The target is a saccharopine dehydrogenase NADP binding domain-containing protein from Bacillales.

Target sequence: MMKQDIVVVGGYGHVGGQICKMLGDVYPGRVYAAGRRLEQAESFCQTMNGKVKPLQLTADESVDWQWLERTKLVIMCIDQESPAFARKCLMNGTHYMDISAKGSFLSQLEKLNAESCEATGVLSVGLALV

Starting nanobody, numbered sequentially along the chain: QVQLQESGGGLVQAGGSLRLSCTYSGQTSSVFLVGWFRQAPGKERETVATILLVVGLTQYADAVKGRFTISRDNAKDTVYLEMNSLKPEDTAVYYCASLTNLLRLGGFGNWGQGTQVTVSS

Co-folded model of the target and the binder:
Amino acid sequence: MMKQDIVVVGGYGHVGGQICKMLGDVYPGRVYAAGRRLEQAESFCQTMNGKVKPLQLTADESVDWQWLERTKLVIMCIDQESPAFARKCLMNGTHYMDISAKGSFLSQLEKLNAESCEATGVLSVGLALV
Amino acid sequence: QVQLQESGGGLVQAGGSLRLSCTYSGQTSSVFLVGWFRQAPGKERETVATILLVVGLTQYADAVKGRFTISRDNAKDTVYLEMNSLKPEDTAVYYCASLTNLLRLGGFGNWGQGTQVTVSS
Repeated sequence: MMKQDIVVVGGYGHVGGQICKMLGDVYPGRVYAAGRRLEQAESFCQTMNGKVKPLQLTADESVDWQWLERTKLVIMCIDQESPAFARKCLMNGTHYMDISAKGSFLSQLEKLNAESCEATGVLSVGLALV
Repeated sequence: QVQLQESGGGLVQAGGSLRLSCTYSGQTSSVFLVGWFRQAPGKERETVATILLVVGLTQYADAVKGRFTISRDNAKDTVYLEMNSLKPEDTAVYYCASLTNLLRLGGFGNWGQGTQVTVSS
């Protein structure tokens, strides 16, 4: 399956919403506003004329990761406690960009590039792919 | 396609200031992230600062934190690097670059030609 979608986690928040609006104009129909609360994602997307679609992501459940198979890039806009989600993205051949990571967590994410065996990698705001 | 052009480089005494400009043109509505990079002779190119244009989020290399400021003027399609308290170690060619095609990621894909900054002691 061809990877062509962009998933913005935290995509109906202040920062993620602005990213979704911009990317929805550039890549109409390929952008997902993702988060735990489907109704909020849906409400945000109703104002987007179909350019941005809702996606529910729940960290506390067995997650159907089939959306990763279609996803070229994940943009992470919320804080995380571990690099496990980013690692799963990279192992599925999906690029990962974190705009929230700082300090020691950013260093953990950068180490994932050394573990990658594909043309995927971690890109954070302030760093080129290493 | 996006084209970038740097300006504002030059010779400055240590402790001085310079302001670099990066003007981008072409398909400018697709510019997602802009960065300043530098390369001194015999060294690898390094990231100096980046800005996420849509929301204004910035990141800096440790070596320049507190001395350099990246900023944007989206109406003029321009990103600035204000460099204060310059040190001889800041001497390098400075490049701006953009990340625009998120579906073909491989790093920053559009680069300017560079501008020389020389800091004399």

All structures and binding outcomes described here are computed predictions, not measurements.

The first design combines L33S and L102K. Binder Leu33, in CDR1, only grazes target Val125, whereas binder Leu102, in CDR3, rests against target Ile6, Leu23, Tyr27 and Leu73 and makes a backbone hydrogen bond to Tyr27. Under this variant, interaction with the target is predicted to be strongly disfavoured. No reliable pose emerges. A charged lysine among hydrophobic side chains is the likely cause, although the two edits are not separated.

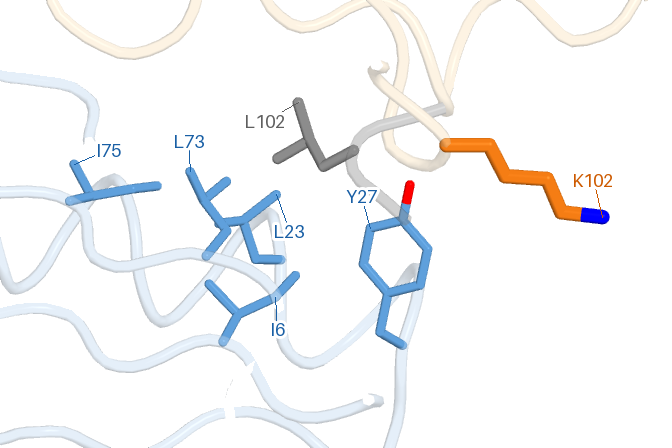
L102K laid onto the earlier pose, with the old side chain gray, the new one orange, and target Ile6, Leu23, Tyr27, Leu73 and Ile75 blue. Throughout, dashed lines are the polar contacts of just the one model drawn; a bond that most other predictions lack is treated as absent in the text.

The starting design remains the baseline, and L102W alone replaces the same leucine in its hydrophobic patch. Under this edit, the modelled interface becomes much weaker. The binder finds no dependable placement, which suggests that hydrophobicity is not enough and that the indole is too large for the site.

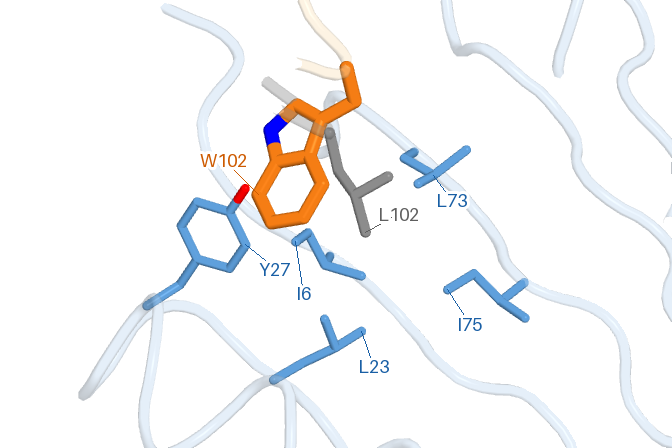
L102W laid onto the earlier pose, beside target Ile6, Leu23, Tyr27, Leu73 and Ile75.

Next come V55M and R104I. Binder Val55, in CDR2, lies against target Val15 and Gln18, while Arg104, in CDR3, has no lasting target contact. The variant is expected to bind far more weakly than the baseline. Its pose is unresolved. Methionine may be too long to sit against the target helix, or the arginine may matter indirectly to its loop.

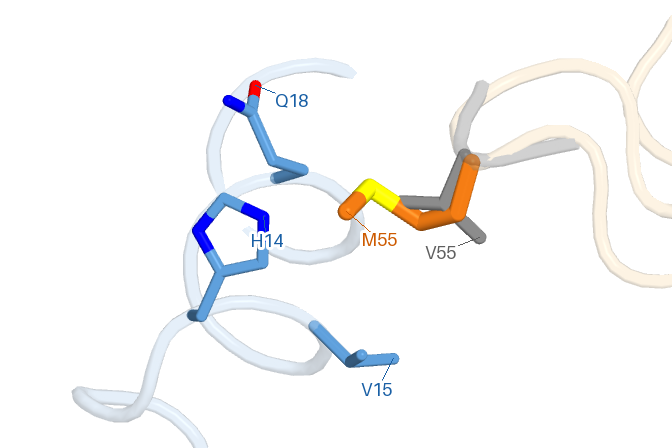
V55M laid onto the earlier pose, near target His14, Val15 and Gln18.

L102Y exchanges the binder leucine that touches target Ile6, Leu23, Tyr27 and Leu73. Interaction is predicted to be heavily disfavoured, and no convincing complex forms. As with tryptophan, a rigid aromatic ring probably cannot fit the space that a branched leucine fills.

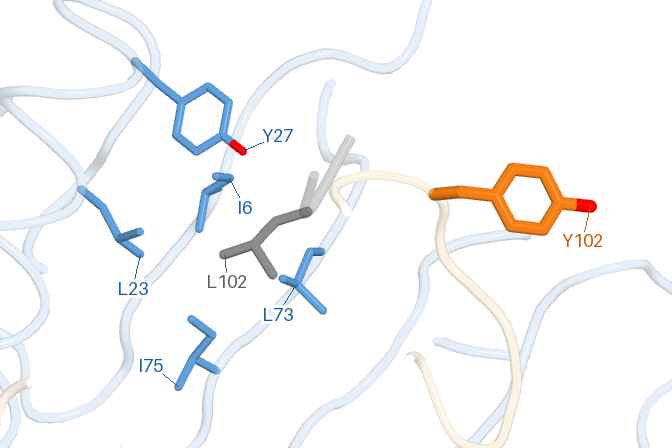
L102Y laid onto the earlier pose, among target Ile6, Leu23, Tyr27, Leu73 and Ile75.

Another design pairs L52F with G106I. Binder Leu52, in CDR2, contacts target Ile19 and Ile99, and Gly106, in CDR3, has no regular partner. The computed interface becomes much weaker, with no settled pose. Phenylalanine could crowd the target, or the β-branched isoleucine could restrict the CDR3 backbone.

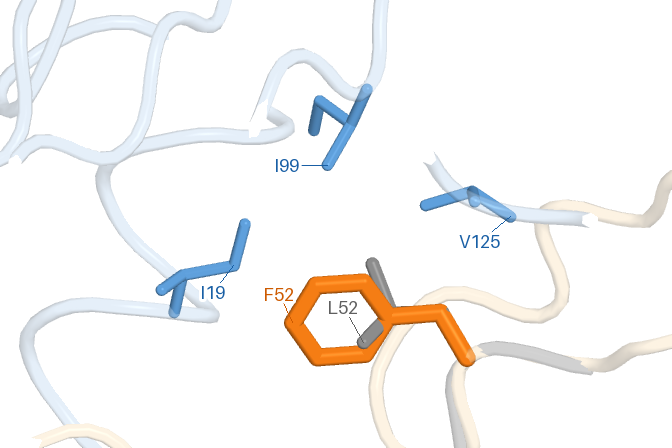
L52F laid onto the earlier pose, with target Ile19, Ile99 and Val125.

T100S removes a methyl group from binder Thr100, a CDR3 residue whose backbone hydrogen-bonds to target Tyr27. The variant is expected to bind more strongly than the baseline, and it is carried forward. Serine makes the same bond, so the contacts do not explain the gain. An unbranched side chain may let the loop settle more easily.

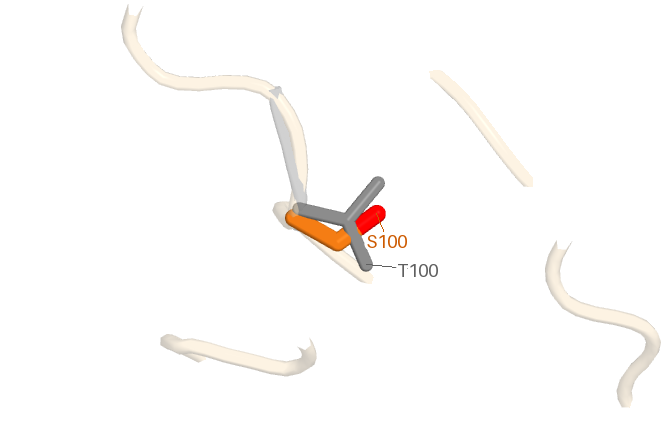
T100S, with no target residue near enough to be drawn.

S30G and L33F both alter CDR1, where binder Ser30 brushes target Met22 and Val26, and binder Leu33 brushes target Val125. Interaction is predicted to be strongly disfavoured. The binder cannot be placed reliably, a result these light contacts hardly explain. Glycine may loosen the loop, or phenylalanine may crowd its neighbours.

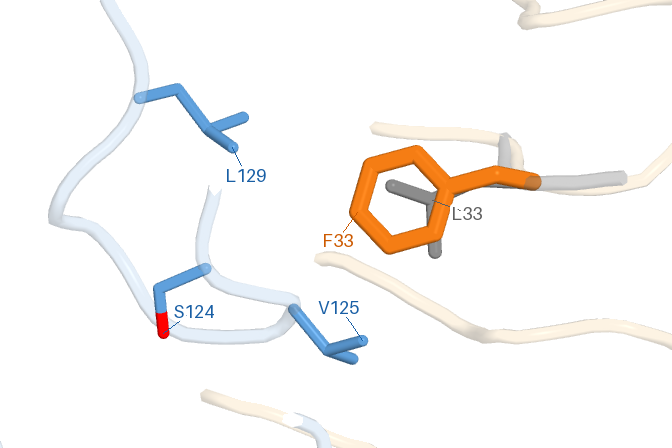
L33F laid onto the earlier pose, near target Ser124, Val125 and Leu129.

In CDR3, L103F accompanies F108I. In the baseline, binder Leu103 meets target Gln4, Ile6, Tyr27 and Arg30, while binder Phe108 just reaches target Leu129. The modelled interface becomes weaker. Phe103 keeps those partners and adds target Lys72, and Ile108 grazes target Val130. However, binder Ser100 loses its hydrogen bond to target Tyr27, and binder Leu105 leaves target Leu73. The pair seems to gain local contact at the expense of the rest of the loop.

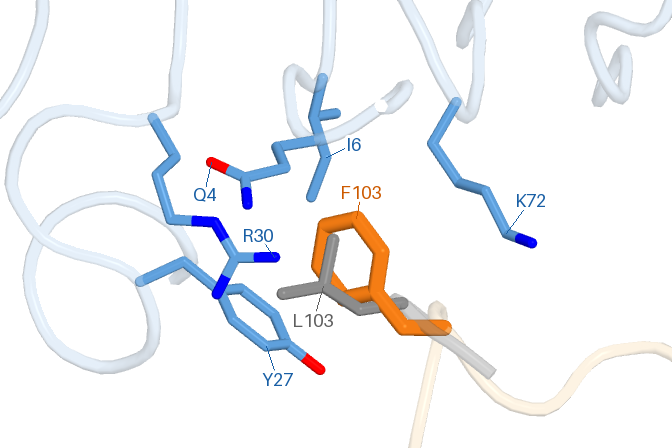
L103F with target Gln4, Ile6, Tyr27, Arg30 and Lys72.

T50D and L102V follow. Binder Thr50, in CDR2, hydrogen-bonds to the backbone of target Val125, and binder Leu102 occupies its hydrophobic patch. Predicted binding is far weaker than the baseline's, and no trustworthy pose results. Valine may be too short to fill the patch, while aspartate would replace a hydrogen-bond donor with a charge that is costly to bury. Either could be responsible.

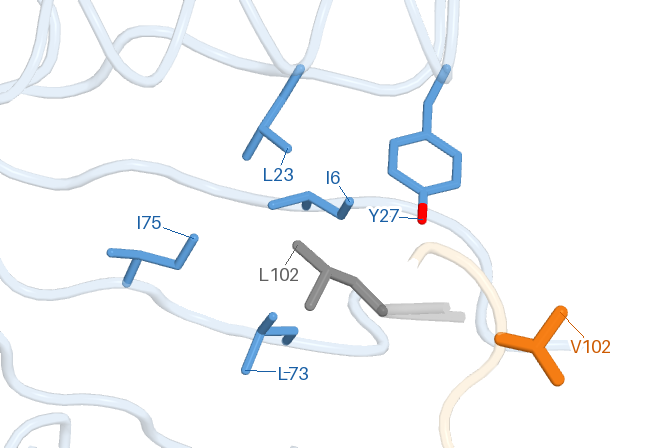
L102V laid onto the earlier pose, beside target Ile6, Leu23, Tyr27, Leu73 and Ile75.

The next design carries S29A and G106R. Binder Ser29, in CDR1, lightly touches target Met22 and Val26, and binder Gly106 skims target Val130. Interaction is predicted to be favoured, and both edits join the baseline. Ala29 keeps the same faint contacts, Arg106 grazes target Gly121, and the pose shifts, with binder Gln59 no longer resting on target Val125. No new contact clearly accounts for the gain, which may come from the altered seating.

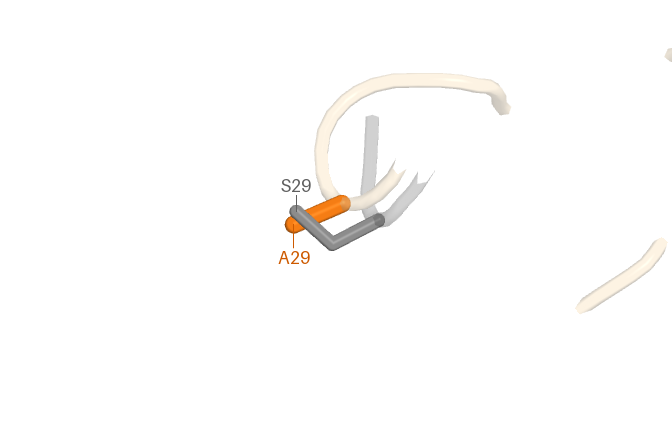
S29A, with no target residue close enough to appear.

L99Y and L102I change CDR3, where binder Leu99 has no steady partner and Leu102 still engages target Ile6, Leu23, Tyr27 and Leu73. The computed interface becomes much weaker. Tyr99 reaches target Val122, and binder Ser30 settles on target Val26, but Ile102 lacks both the contact with target Ile6 and the backbone bond to Tyr27. Binder Ser100 also loses its bond to that tyrosine, and binder Phe32 and Leu103 part from target Ile75 and Arg30, respectively. Leucine's exact shape appears to matter, though the new tyrosine may share the blame.

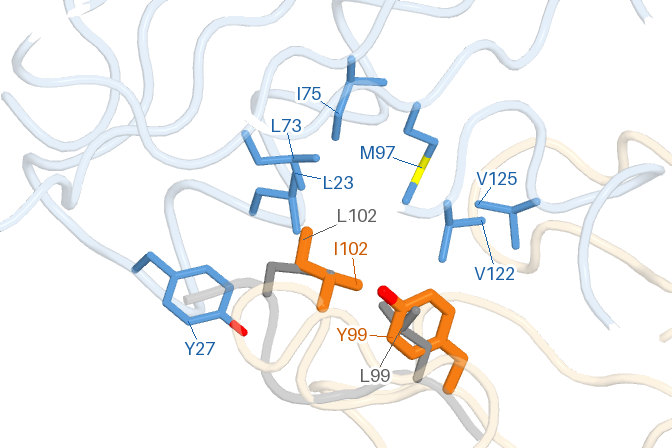
L102I and L99Y with target Leu23, Tyr27, Leu73, Ile75, Met97, Val122 and Val125.

In CDR2, L53P comes with L57I. Binder Leu53 makes no lasting target contact, and Leu57 lies on target Leu127 and Leu129. The variant is expected to bind more strongly than the baseline, and both edits are kept. Pro53 stays clear of the target, Ile57 now meets target Val15, and binder Leu52 and Val54 both leave target Ile19. Proline may stiffen the loop in a useful shape, or isoleucine may suit its new hydrophobic partner, but neither edit is tested alone.

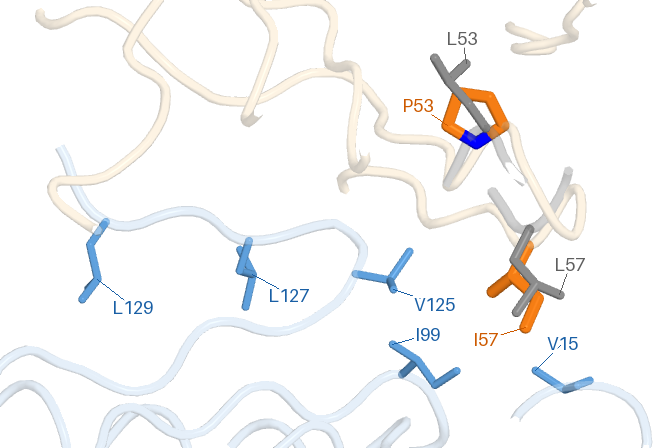
L57I and L53P with target Val15, Ile99, Val125, Leu127 and Leu129.

N101D introduces a negative charge at binder Asn101, which only skims target Tyr27. Interaction is predicted to be essentially unaffected, and the baseline stands. Aspartate makes the same glancing contact, probably staying exposed enough for water to accommodate its charge.

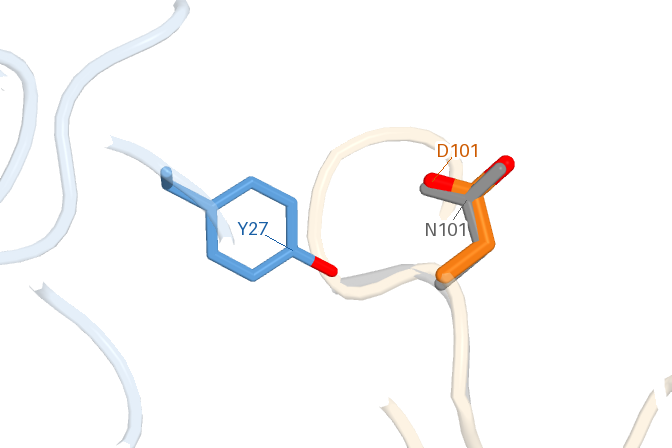
N101D beside target Tyr27.

N101D then returns together with L103M. Binder Asn101 grazes target Tyr27, while binder Leu103 contacts target Ile6, Tyr27 and Arg30 and makes a backbone hydrogen bond to Lys72. The modelled interface becomes neither stronger nor weaker, and neither edit is kept. Asp101 still grazes the tyrosine, and Met103 holds the backbone bond while trading target Arg30 for packing against Gln4 and Lys72. Binder Thr47 and Phe108 gain contact with target Leu127 and Leu129, respectively, but binder Ser100 loses its hydrogen bond. Flexible methionine seems to fit, with gains and losses roughly cancelling.

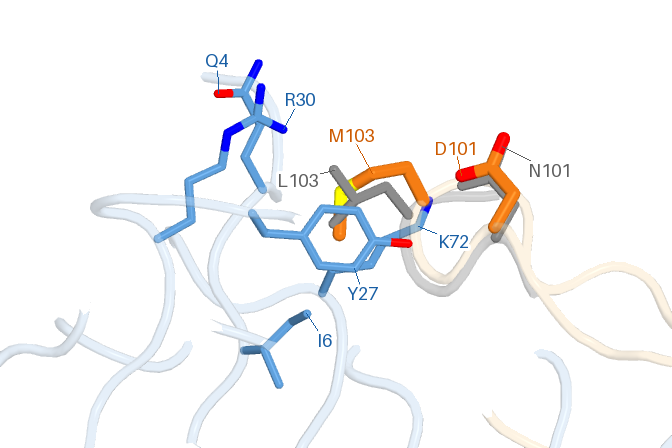
L103M and N101D with target Gln4, Ile6, Tyr27, Arg30 and Lys72.

V31R and G107R put arginines in CDR1 and CDR3. Binder Val31 just reaches target Met22, and binder Gly107 just reaches target Leu129. Interaction is predicted to be strongly disfavoured. The pose shifts, leaving Arg31 without a steady partner and Arg107 brushing target Met22. Binder Phe32, Ile57 and Leu105 lose target Ile19, Val15 and Leu73, respectively. Long, charged side chains at the rim may pull the binder out of its hydrophobic seat.

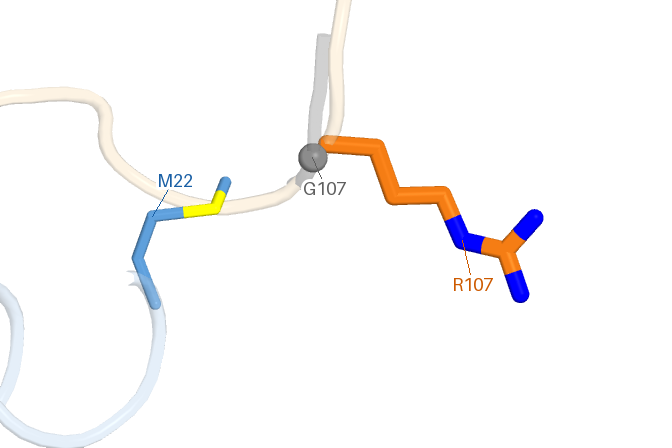
G107R near target Met22, with the old binder laid onto the new pose.

I57R replaces the binder isoleucine that rests on target Val15. The variant is expected to bind on par with the baseline, so isoleucine stays. Arg57 keeps that contact and adds a hydrogen bond to the backbone of target Ile99. Its aliphatic stem may stand in for isoleucine, while the new bond perhaps only repays the cost of ordering and partly desolvating the side chain.

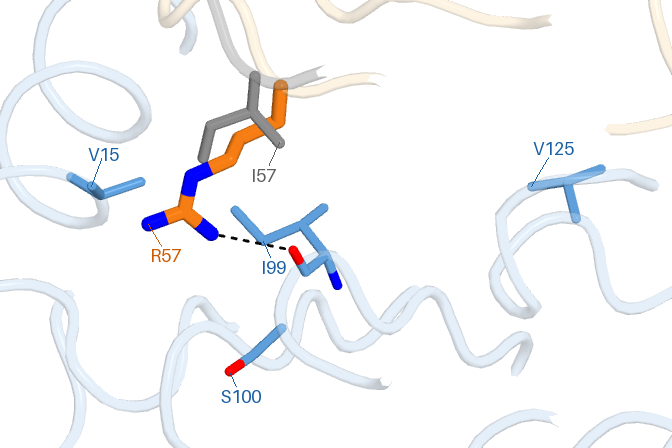
I57R with target Val15, Ile99, Ser100 and Val125.

L33A shortens binder Leu33, which has no steady target contact in this baseline. The computed interface is about as strong as before, and the edit is not retained. Ala33 also stays off the target, and binder Phe32 loses target Met22. Leucine's bulk thus appears dispensable here, which supports lysine as the main fault in the first design.

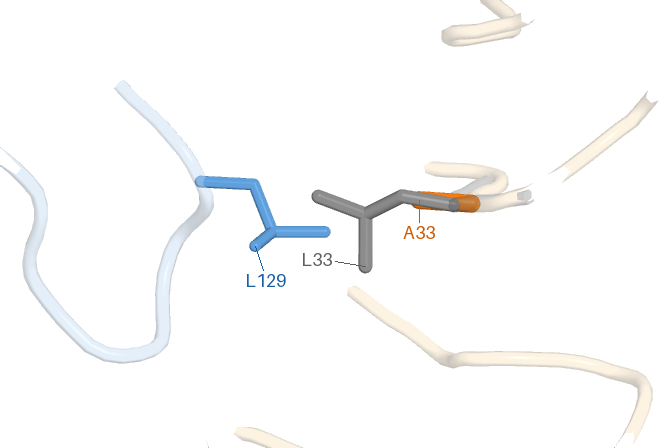
L33A near target Leu129.

The best design overall carries S29A, L53P, L57I, T100S and G106R. It is predicted to bind far better than the starting nanobody, and its interface is modelled with confidence.

Final sequence: QVQLQESGGGLVQAGGSLRLSCTYSGQTASVFLVGWFRQAPGKERETVATILPVVGITQYADAVKGRFTISRDNAKDTVYLEMNSLKPEDTAVYYCASLSNLLRLRGFGNWGQGTQVTVSS

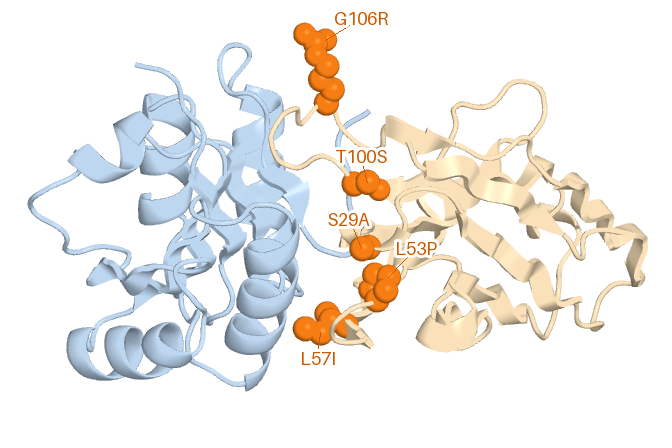
The whole final complex, with the target pale blue, the binder pale orange and the side chains that differ from the start as orange spheres.

The predictions favour a largely hydrophobic binder surface held in register by backbone hydrogen bonds. In CDR3, they prefer leucine at 102, against target Ile6, Leu23, Tyr27 and Leu73, with leucine or methionine at 103 and serine over threonine at 100. The backbone at these positions bonds to target Tyr27 and Lys72, while binder Leu105 covers target Leu73 and His95. In CDR1, Phe32, never itself edited, spans target Ile19, Met22, Leu23, Ile75 and Met97. In CDR2, Thr50 bonds to the backbone of target Gly126, and compact aliphatic residues at 52, 54, 55 and 57 meet the target's helix and nearby loops.

The predicted gains come from edits around this core, and charge is tolerated at binder positions 57, 101 and 106. The clearest thing to avoid is replacing binder Leu102, especially with an aromatic residue. On the less certain evidence of paired edits, the predictions also disfavour larger side chains at 52 and 55, aspartate at 50, and arginines at 31 and 107.